Editing a nanobody against a DUF2288 protein

The target, a DUF2288 domain-containing protein from Burkholderiales: MSKLQLTATDILRSRLNQETARLPFAELFRHFAAGSVVLVADGLDLVEVAVQFSQDNKTQVAQWMESGKIARASDQDAQKWVDQAQELWAVVVSPWVLVQENKASA

The starting binder, a 118-residue nanobody, numbered sequentially rather than by an antibody scheme: QVQLQESGGGLVQAGGSLRLSCAASGTDFSTYNMGWYRQAPGKERELVAGILSNGLTFYADSVKSRFTISRDNAKNTVYLQMNSLKPEDTAVYYCAAYNSADIGKDYWGQGTQVTVSS

Structure prediction before any mutation:
Amino acid sequence: MSKLQLTATDILRSRLNQETARLPFAELFRHFAAGSVVLVADGLDLVEVAVQFSQDNKTQVAQWMESGKIARASDQDAQKWVDQAQELWAVVVSPWVLVQENKASA
Amino acid sequence: QVQLQESGGGLVQAGGSLRLSCAASGTDFSTYNMGWYRQAPGKERELVAGILSNGLTFYADSVKSRFTISRDNAKNTVYLQMNSLKPEDTAVYYCAAYNSADIGKDYWGQGTQVTVSS
């Protein structure tokens, strides 16, 4: 790696991207039932949200929560996912499981 | 500390019925979300049915219309009524409990064997 400089954030982002998986809600139920599922709006990059959670960026996370771009998954969300046999993109940033209905990849 | 004990498993012929019970102790059960899982030999543990503290229920597609989850908070017990049983339903069935106020914490029973013969 002669001239290329990778930041710790670049390495973290790559790891979280590799750990992101598409799962049926049935496999996420226990995490939802334990209150650990966070729904990420379609307009955000799920992996970037995971990076900010992993880095404990409380200011950015609070801004997303206030604007409604992320939220703890509700019982109504869970009912919709069951009814639609929904698969979700998911990545773990312990104790949280961040999920997104439609991954916003660029 | 929540403790869970499953019962009601056994051997049954295809087309038959069983009712599983999961008795919870050590806490107020009414605030917990509950689930039934199963694990067949050589397979991963999978969700069968879930019931939230508010009574909202969820079912795996493979058991929809055949299985019914319910809860009796006065008895600290959750039930799984299993009708029209198939050999594919053969597994160890586990009860699980979750409280959203204790994020990431789950509790599991020891499991009860269900065997469906053709």

The site took in the target's helical residues Phe25, Ala26, Phe29, Arg30, Phe32, Ala33 and Ala34, and a second helical stretch carrying Asp75, Ala78, Gln79 and Val82. Strand residues Arg72 and Trp96 and loop residues Gly35, Ser36 and Pro95 completed it. All structures and binding outcomes here were computed, not measured in any assay.

The first candidate put isoleucine in place of Gly50 and phenylalanine in place of Asn54 in CDR2, with asparagine in place of Ile103 and tyrosine in place of Asp106 in CDR3. These edits rendered predicted binding far weaker than the starting design's. No reliable pose emerged. The original residues had supplied a hydrogen bond to the target's Asp75, a salt bridge to its Arg30 and packing on its Trp96, so several losses could have contributed.

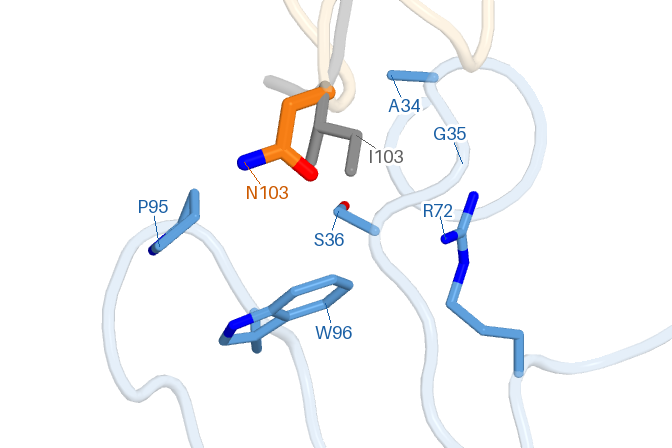
Asparagine in place of Ile103, overlaid on the earlier pose near target Ser36, Pro95 and Trp96, with the old side chain gray, the new orange and target residues blue. The close-ups each come from a single predicted structure, whose polar contacts are dashed; only those that persist from model to model count as bonds in the text.

In the model, methionine in place of Leu56 in CDR2 appeared to leave the binder no better or worse. Both side chains lay against the target's Asp75 and Gln79, as might be expected of similarly sized nonpolar residues. The starting design remained the running best.

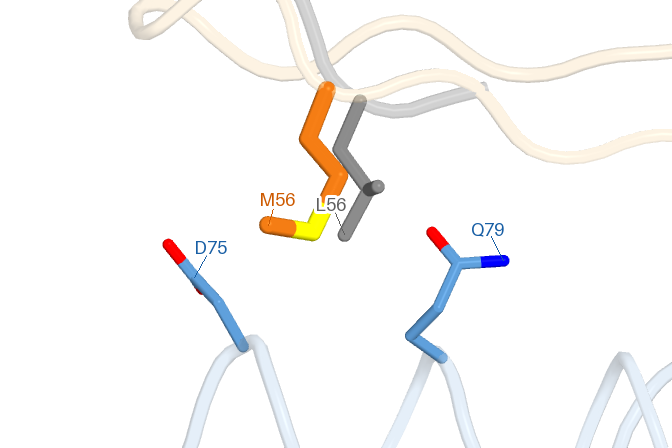
Methionine in place of Leu56, beside target Asp75 and Gln79.

With methionine in place of Leu56 again, plus phenylalanine in place of Tyr98 and arginine in place of Lys105 in CDR3, predicted binding improved, and all three were carried forward. Phe98 covered the target's Arg30, Ala33 and Ala34 as tyrosine had, while Arg105 made no lasting contact. Methionine alone had been neutral, which points toward the CDR3 edits, but the contacts did not explain the gain.

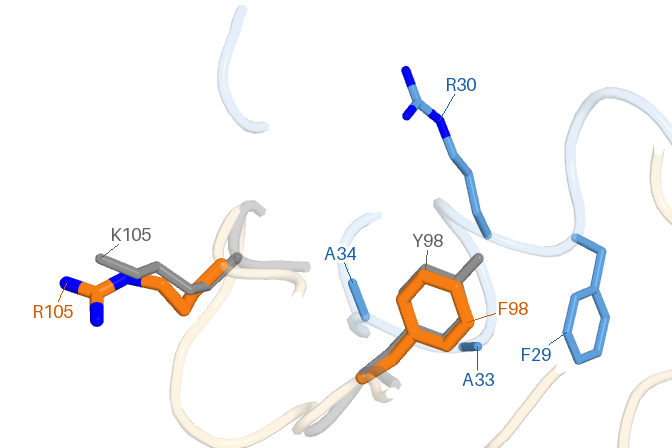
Phenylalanine in place of Tyr98 and arginine in place of Lys105, with target Arg30, Ala33 and Ala34.

Phenylalanine in place of Ile103 in CDR3 was computed to be neutral for binding and was not kept. The ring stayed on the target's Trp96 but exchanged its Ser36 and Pro95 for Gly35 and Arg72. This patch seemed to accept different nonpolar shapes.

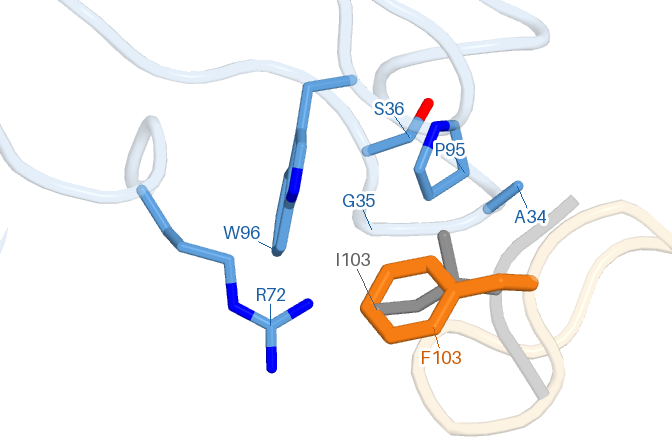
Phenylalanine in place of Ile103, with target Gly35, Arg72 and Trp96.

Lysine in place of Asn33 in CDR1, threonine in place of Ile51 and methionine in place of Leu52 in CDR2, and glutamate in place of Gly104 in CDR3 made the binder far less potent in the prediction. Lys33 formed a salt bridge with the target's Asp75 but gave up asparagine's hydrogen bond to the target's Ala33 backbone. The binder's Asn54 also lost its bond to Asp75, and Met52 no longer reached the target's Phe29. The new charge pair may have displaced better interactions.

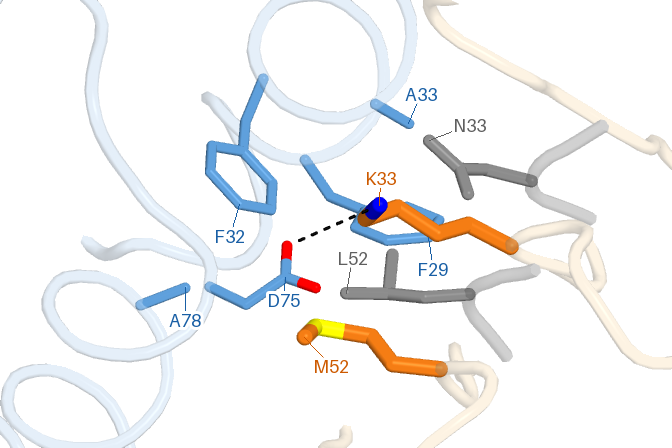
Methionine in place of Leu52 and lysine in place of Asn33, with target Phe29, Ala33 and Asp75.

Leucine in place of Gly50 and alanine in place of Ile51 in CDR2, with isoleucine in place of Phe98 in CDR3, appeared to leave the modelled binder much worse. The complex could not be placed with confidence. Gly50 had just grazed the target's Phe29, so leucine may have crowded it, while branched isoleucine may have fitted poorly where a flat ring had covered the target's helix.

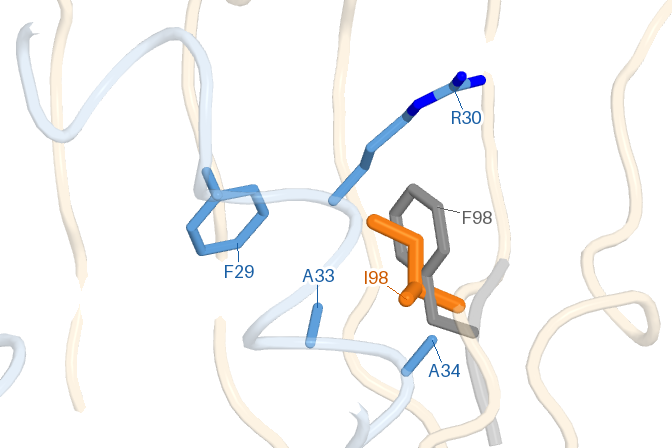
Isoleucine in place of Phe98, overlaid on the earlier pose near target Arg30, Ala33 and Ala34.

With glutamine in place of Met56 in CDR2, predicted binding deteriorated sharply. Glutamine touched the target's Asp75 but left its Gln79, and the pose shifted, costing the binder's Asn54 its hydrogen bond and Leu52 and Phe98 some packing. Since leucine and methionine had both served, position 56 seemed to need nonpolar character despite its polar neighbours.

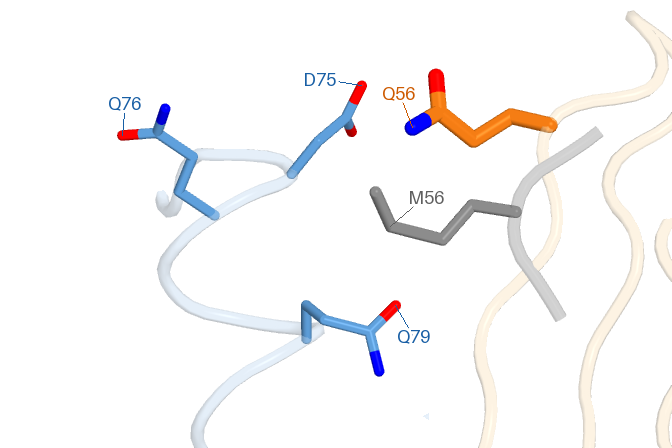
Glutamine in place of Met56, beside target Asp75 and Gln79.

Glutamate in place of Asp106 in CDR3 was predicted to stabilize binding and joined the running best. Both acids formed a salt bridge with the target's Arg30. The extra methylene perhaps let the carboxylate meet the arginine with less strain.

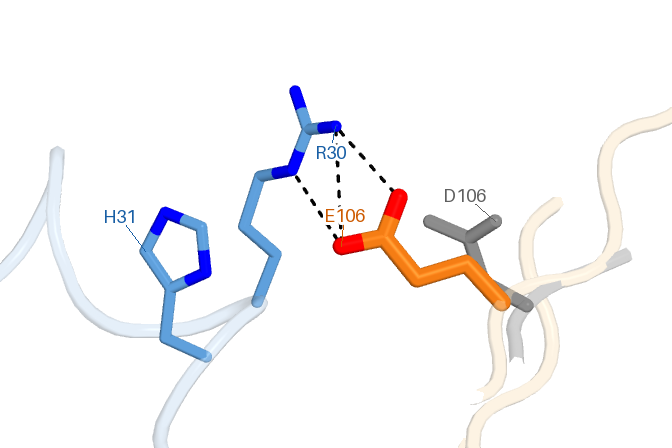
Glutamate in place of Asp106, beside target Arg30.

Glutamate in place of Leu52 in CDR2 lowered the binder's expected potency. Leucine had rested on the target's Phe29, Phe32 and Asp75, whereas glutamate kept only Phe32 and brought its negative charge close to Asp75. Lost packing and repulsion probably both counted.

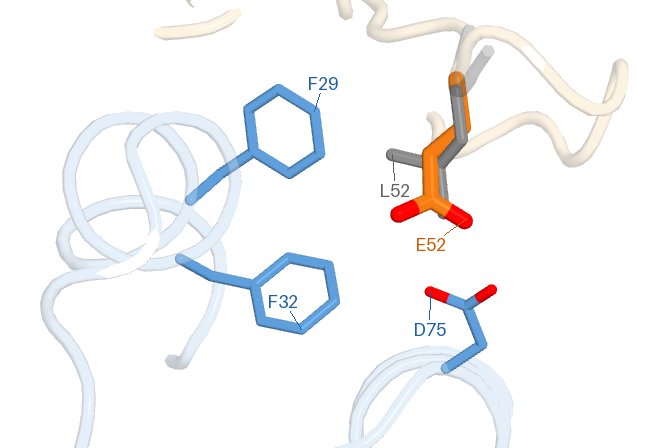
Glutamate in place of Leu52, with target Phe29, Phe32 and Asp75.

The next candidate had threonine in place of Asn33 in CDR1, aspartate in place of Asn54 and leucine in place of Tyr59 in CDR2, and valine in place of Ile103 in CDR3. In the model it appeared to bind worse. Thr33 lacked the hydrogen bond to the target's Ala33, and Asp54 replaced a bond to the target's Asp75 with a like charge. Val103 covered less of the target, and position 59 stayed out of contact. Blame could not be assigned to one edit.

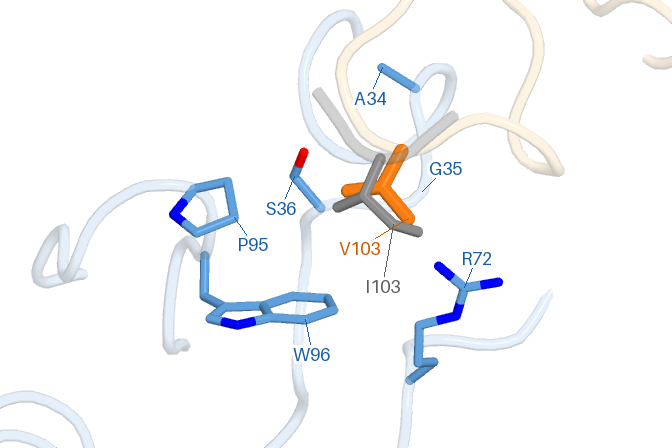
Valine in place of Ile103, with target Ser36 and Trp96.

With leucine in place of Phe58 in CDR2, predicted binding persisted about unchanged, and phenylalanine stayed. Leucine kept the target's Val82 and reached its Phe25, but left its Phe29, Ala78 and Gln79. The binder's Met56 picked up Ala78, perhaps compensating. An aromatic ring did not seem essential here.

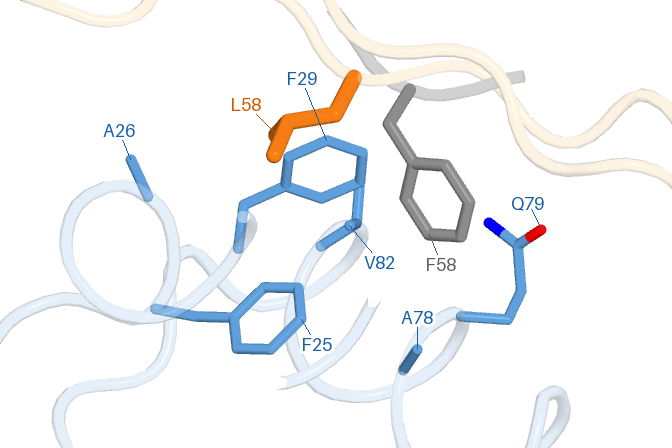
Leucine in place of Phe58, with target Phe25, Phe29 and Val82.

Tryptophan in place of Asn33 in CDR1, with leucine in place of Phe98 and aspartate in place of Glu106 in CDR3, was computed to be strongly destabilizing. No dependable pose was found. Positions 33 and 98 had both met the target's Ala33, so a bulky indole and a missing ring may have spoiled the same spot, and aspartate undid an earlier gain.

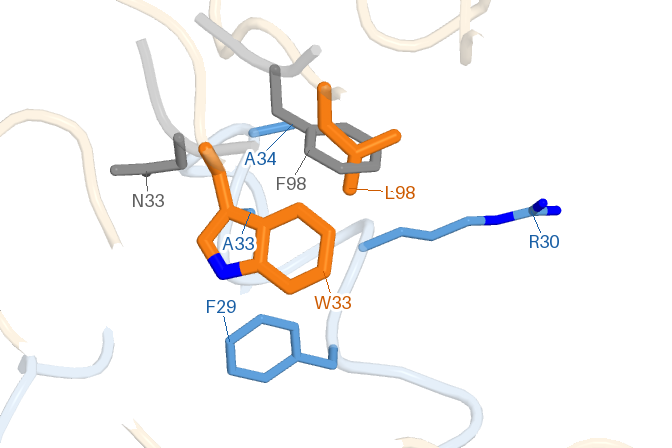
Leucine in place of Phe98 and tryptophan in place of Asn33, with target Arg30, Ala33 and Ala34.

Isoleucine in place of Thr31 and leucine in place of Tyr32 in CDR1, serine in place of Asn54 in CDR2, and proline in place of Ile103 in CDR3 raised predicted potency, and all four entered the running best. Neither CDR1 position held a steady contact, and Ser54 preserved the hydrogen bond to the target's Asp75. Pro103 sat on the target's Gly35 and Trp96, leaving Ser36 and Pro95. The binder's Ser100 gained a backbone hydrogen bond to target Arg72, while its Gly104 lost one to target Ala34. Proline may have set the loop favourably, but it was never tested alone.

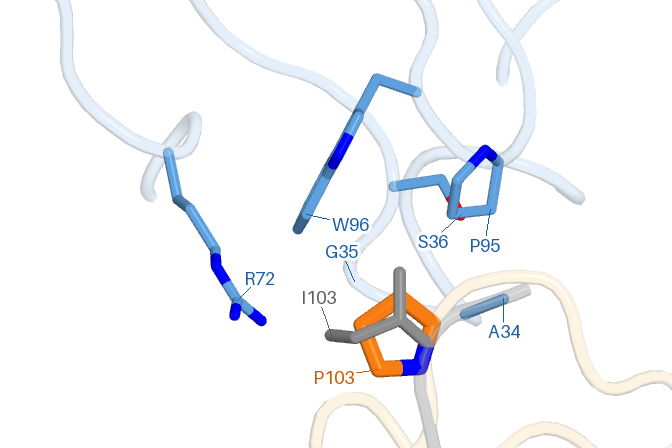
Proline in place of Ile103, with target Gly35, Arg72 and Trp96.

Lysine in place of Leu52 and valine in place of Phe58 in CDR2, with asparagine in place of Pro103 and glycine in place of Arg105 in CDR3, appeared to leave the modelled binder worse. Lys52 paired with the target's Asp75 but left its Phe29, and Val58 fell short of the target's Ala78. Asn103 hydrogen-bonded to target Arg72, while the binder's Ser100 lost that partner. The new polar contacts apparently did not repay the lost packing or a possibly looser loop.

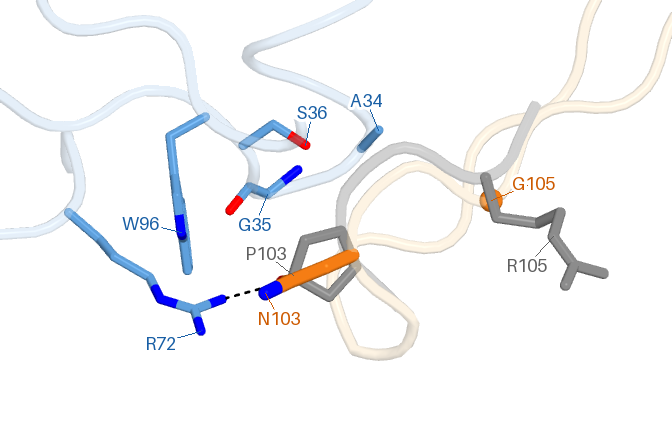
Asparagine in place of Pro103 and glycine in place of Arg105, with target Ala34, Arg72 and Trp96.

With leucine in place of Met56 and histidine in place of Phe58 in CDR2, and aspartate in place of Glu106 in CDR3, computed binding fell steeply. His58 held the target's Phe25 and Val82 but not its Phe29 or Ala78, and Leu56 touched only target Gln79. Asp106 still bridged to target Arg30. A polar ring on a hydrophobic patch plausibly added to the cost of the shorter acid.

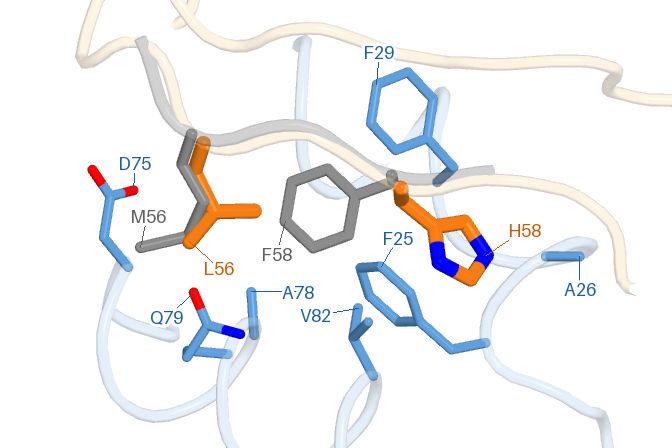
Histidine in place of Phe58 and leucine in place of Met56, with target Phe25, Phe29, Gln79 and Val82.

Alanine in place of Gly50 and lysine in place of Ser54 in CDR2, with valine in place of Asn99 in CDR3, was predicted to destabilize binding. Ala50 settled on the target's Phe29, but the binder's Leu52 lost that contact, suggesting that even a methyl group competed for room. Lys54 merely brushed the target's Asp75, forfeiting the hydrogen bond, and position 99 stayed marginal.

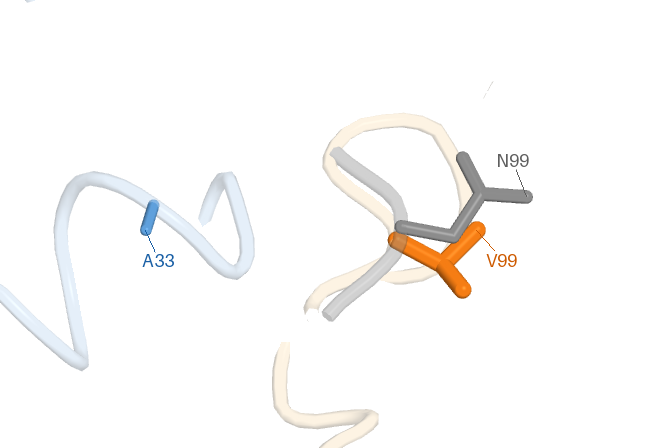
Valine in place of Asn99, beside target Ala33.

Lysine in place of Asn33 in CDR1, this time alone, rendered the binder less potent by prediction. It again traded the hydrogen bond to the target's Ala33 backbone for a salt bridge with target Asp75, which the binder's Met56 ceased to touch. A short amide bonded to the backbone seemed worth more here than a long, flexible charge.

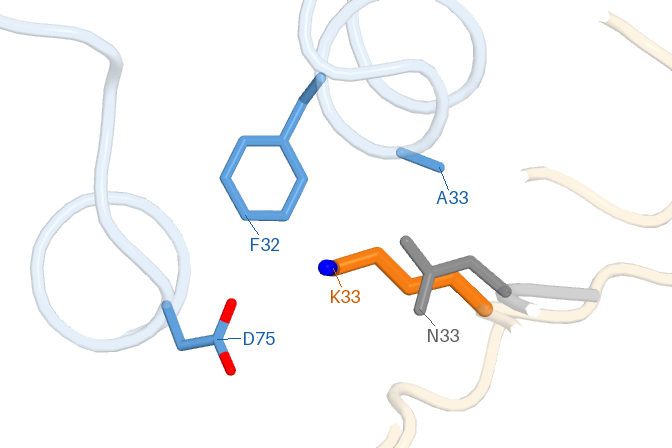
Lysine in place of Asn33, with target Phe32, Ala33 and Asp75.

Leucine in place of Met56 and histidine in place of Phe58 in CDR2, now with proline in place of Ser100 and glutamate in place of Asp102 in CDR3, appeared to worsen modelled binding. His58 touched the target's Ala26 and Val82 but lost its Phe25, Phe29 and Ala78, and Leu56 again left target Asp75. Pro100 kept the backbone bond to target Arg72, and position 102 remained peripheral. Histidine was again a likely cause, though not isolated.

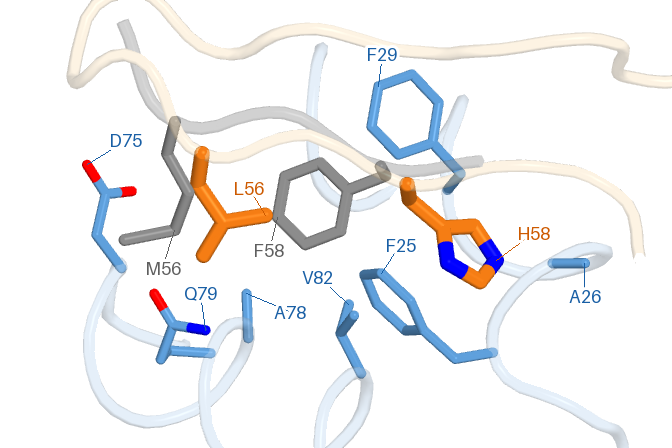
Histidine in place of Phe58 and leucine in place of Met56, with target Ala26, Phe29, Gln79 and Val82.

The overall best came from the thirteenth candidate and was predicted to bind far better than the start, with a confidently modelled interface. Its edits left Ile31, Leu32, Ser54, Met56, Phe98, Pro103, Arg105 and Glu106 in the binder.

Its sequence: QVQLQESGGGLVQAGGSLRLSCAASGTDFSILNMGWYRQAPGKERELVAGILSSGMTFYADSVKSRFTISRDNAKNTVYLQMNSLKPEDTAVYYCAAFNSADPGREYWGQGTQVTVSS

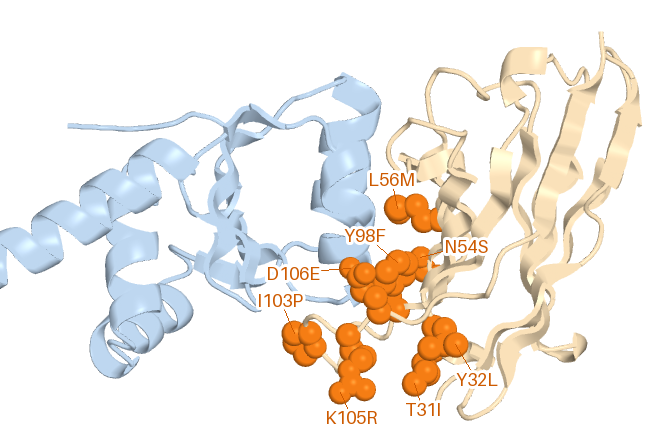
The final complex, with the target pale blue, the binder pale orange and side chains that differ from the start as orange spheres.

The predictions favour nonpolar cover for the target's Phe25, Phe29, Phe32, Ala78 and Val82, supplied by the binder's framework Leu47, its Leu52 and phenylalanine or leucine at 58. Methionine or leucine suits binder position 56, against target Asp75 and Gln79. Around the target's Arg30 and Ala33, they favour a binder with an aromatic ring at 98, asparagine at 33 to bond to the backbone, and glutamate at 106 for the salt bridge. The target's Asp75 suits a small neutral hydrogen-bond donor at binder position 54, and its Trp96 accepts several nonpolar shapes at 103.

The predictions argue against acids near the target's Asp75, lysines that reach it at the expense of existing contacts, and polar side chains at binder positions 52 and 56. Histidine at 58 and anything larger than glycine at 50 also look unwise, although those cautions rest on combined edits.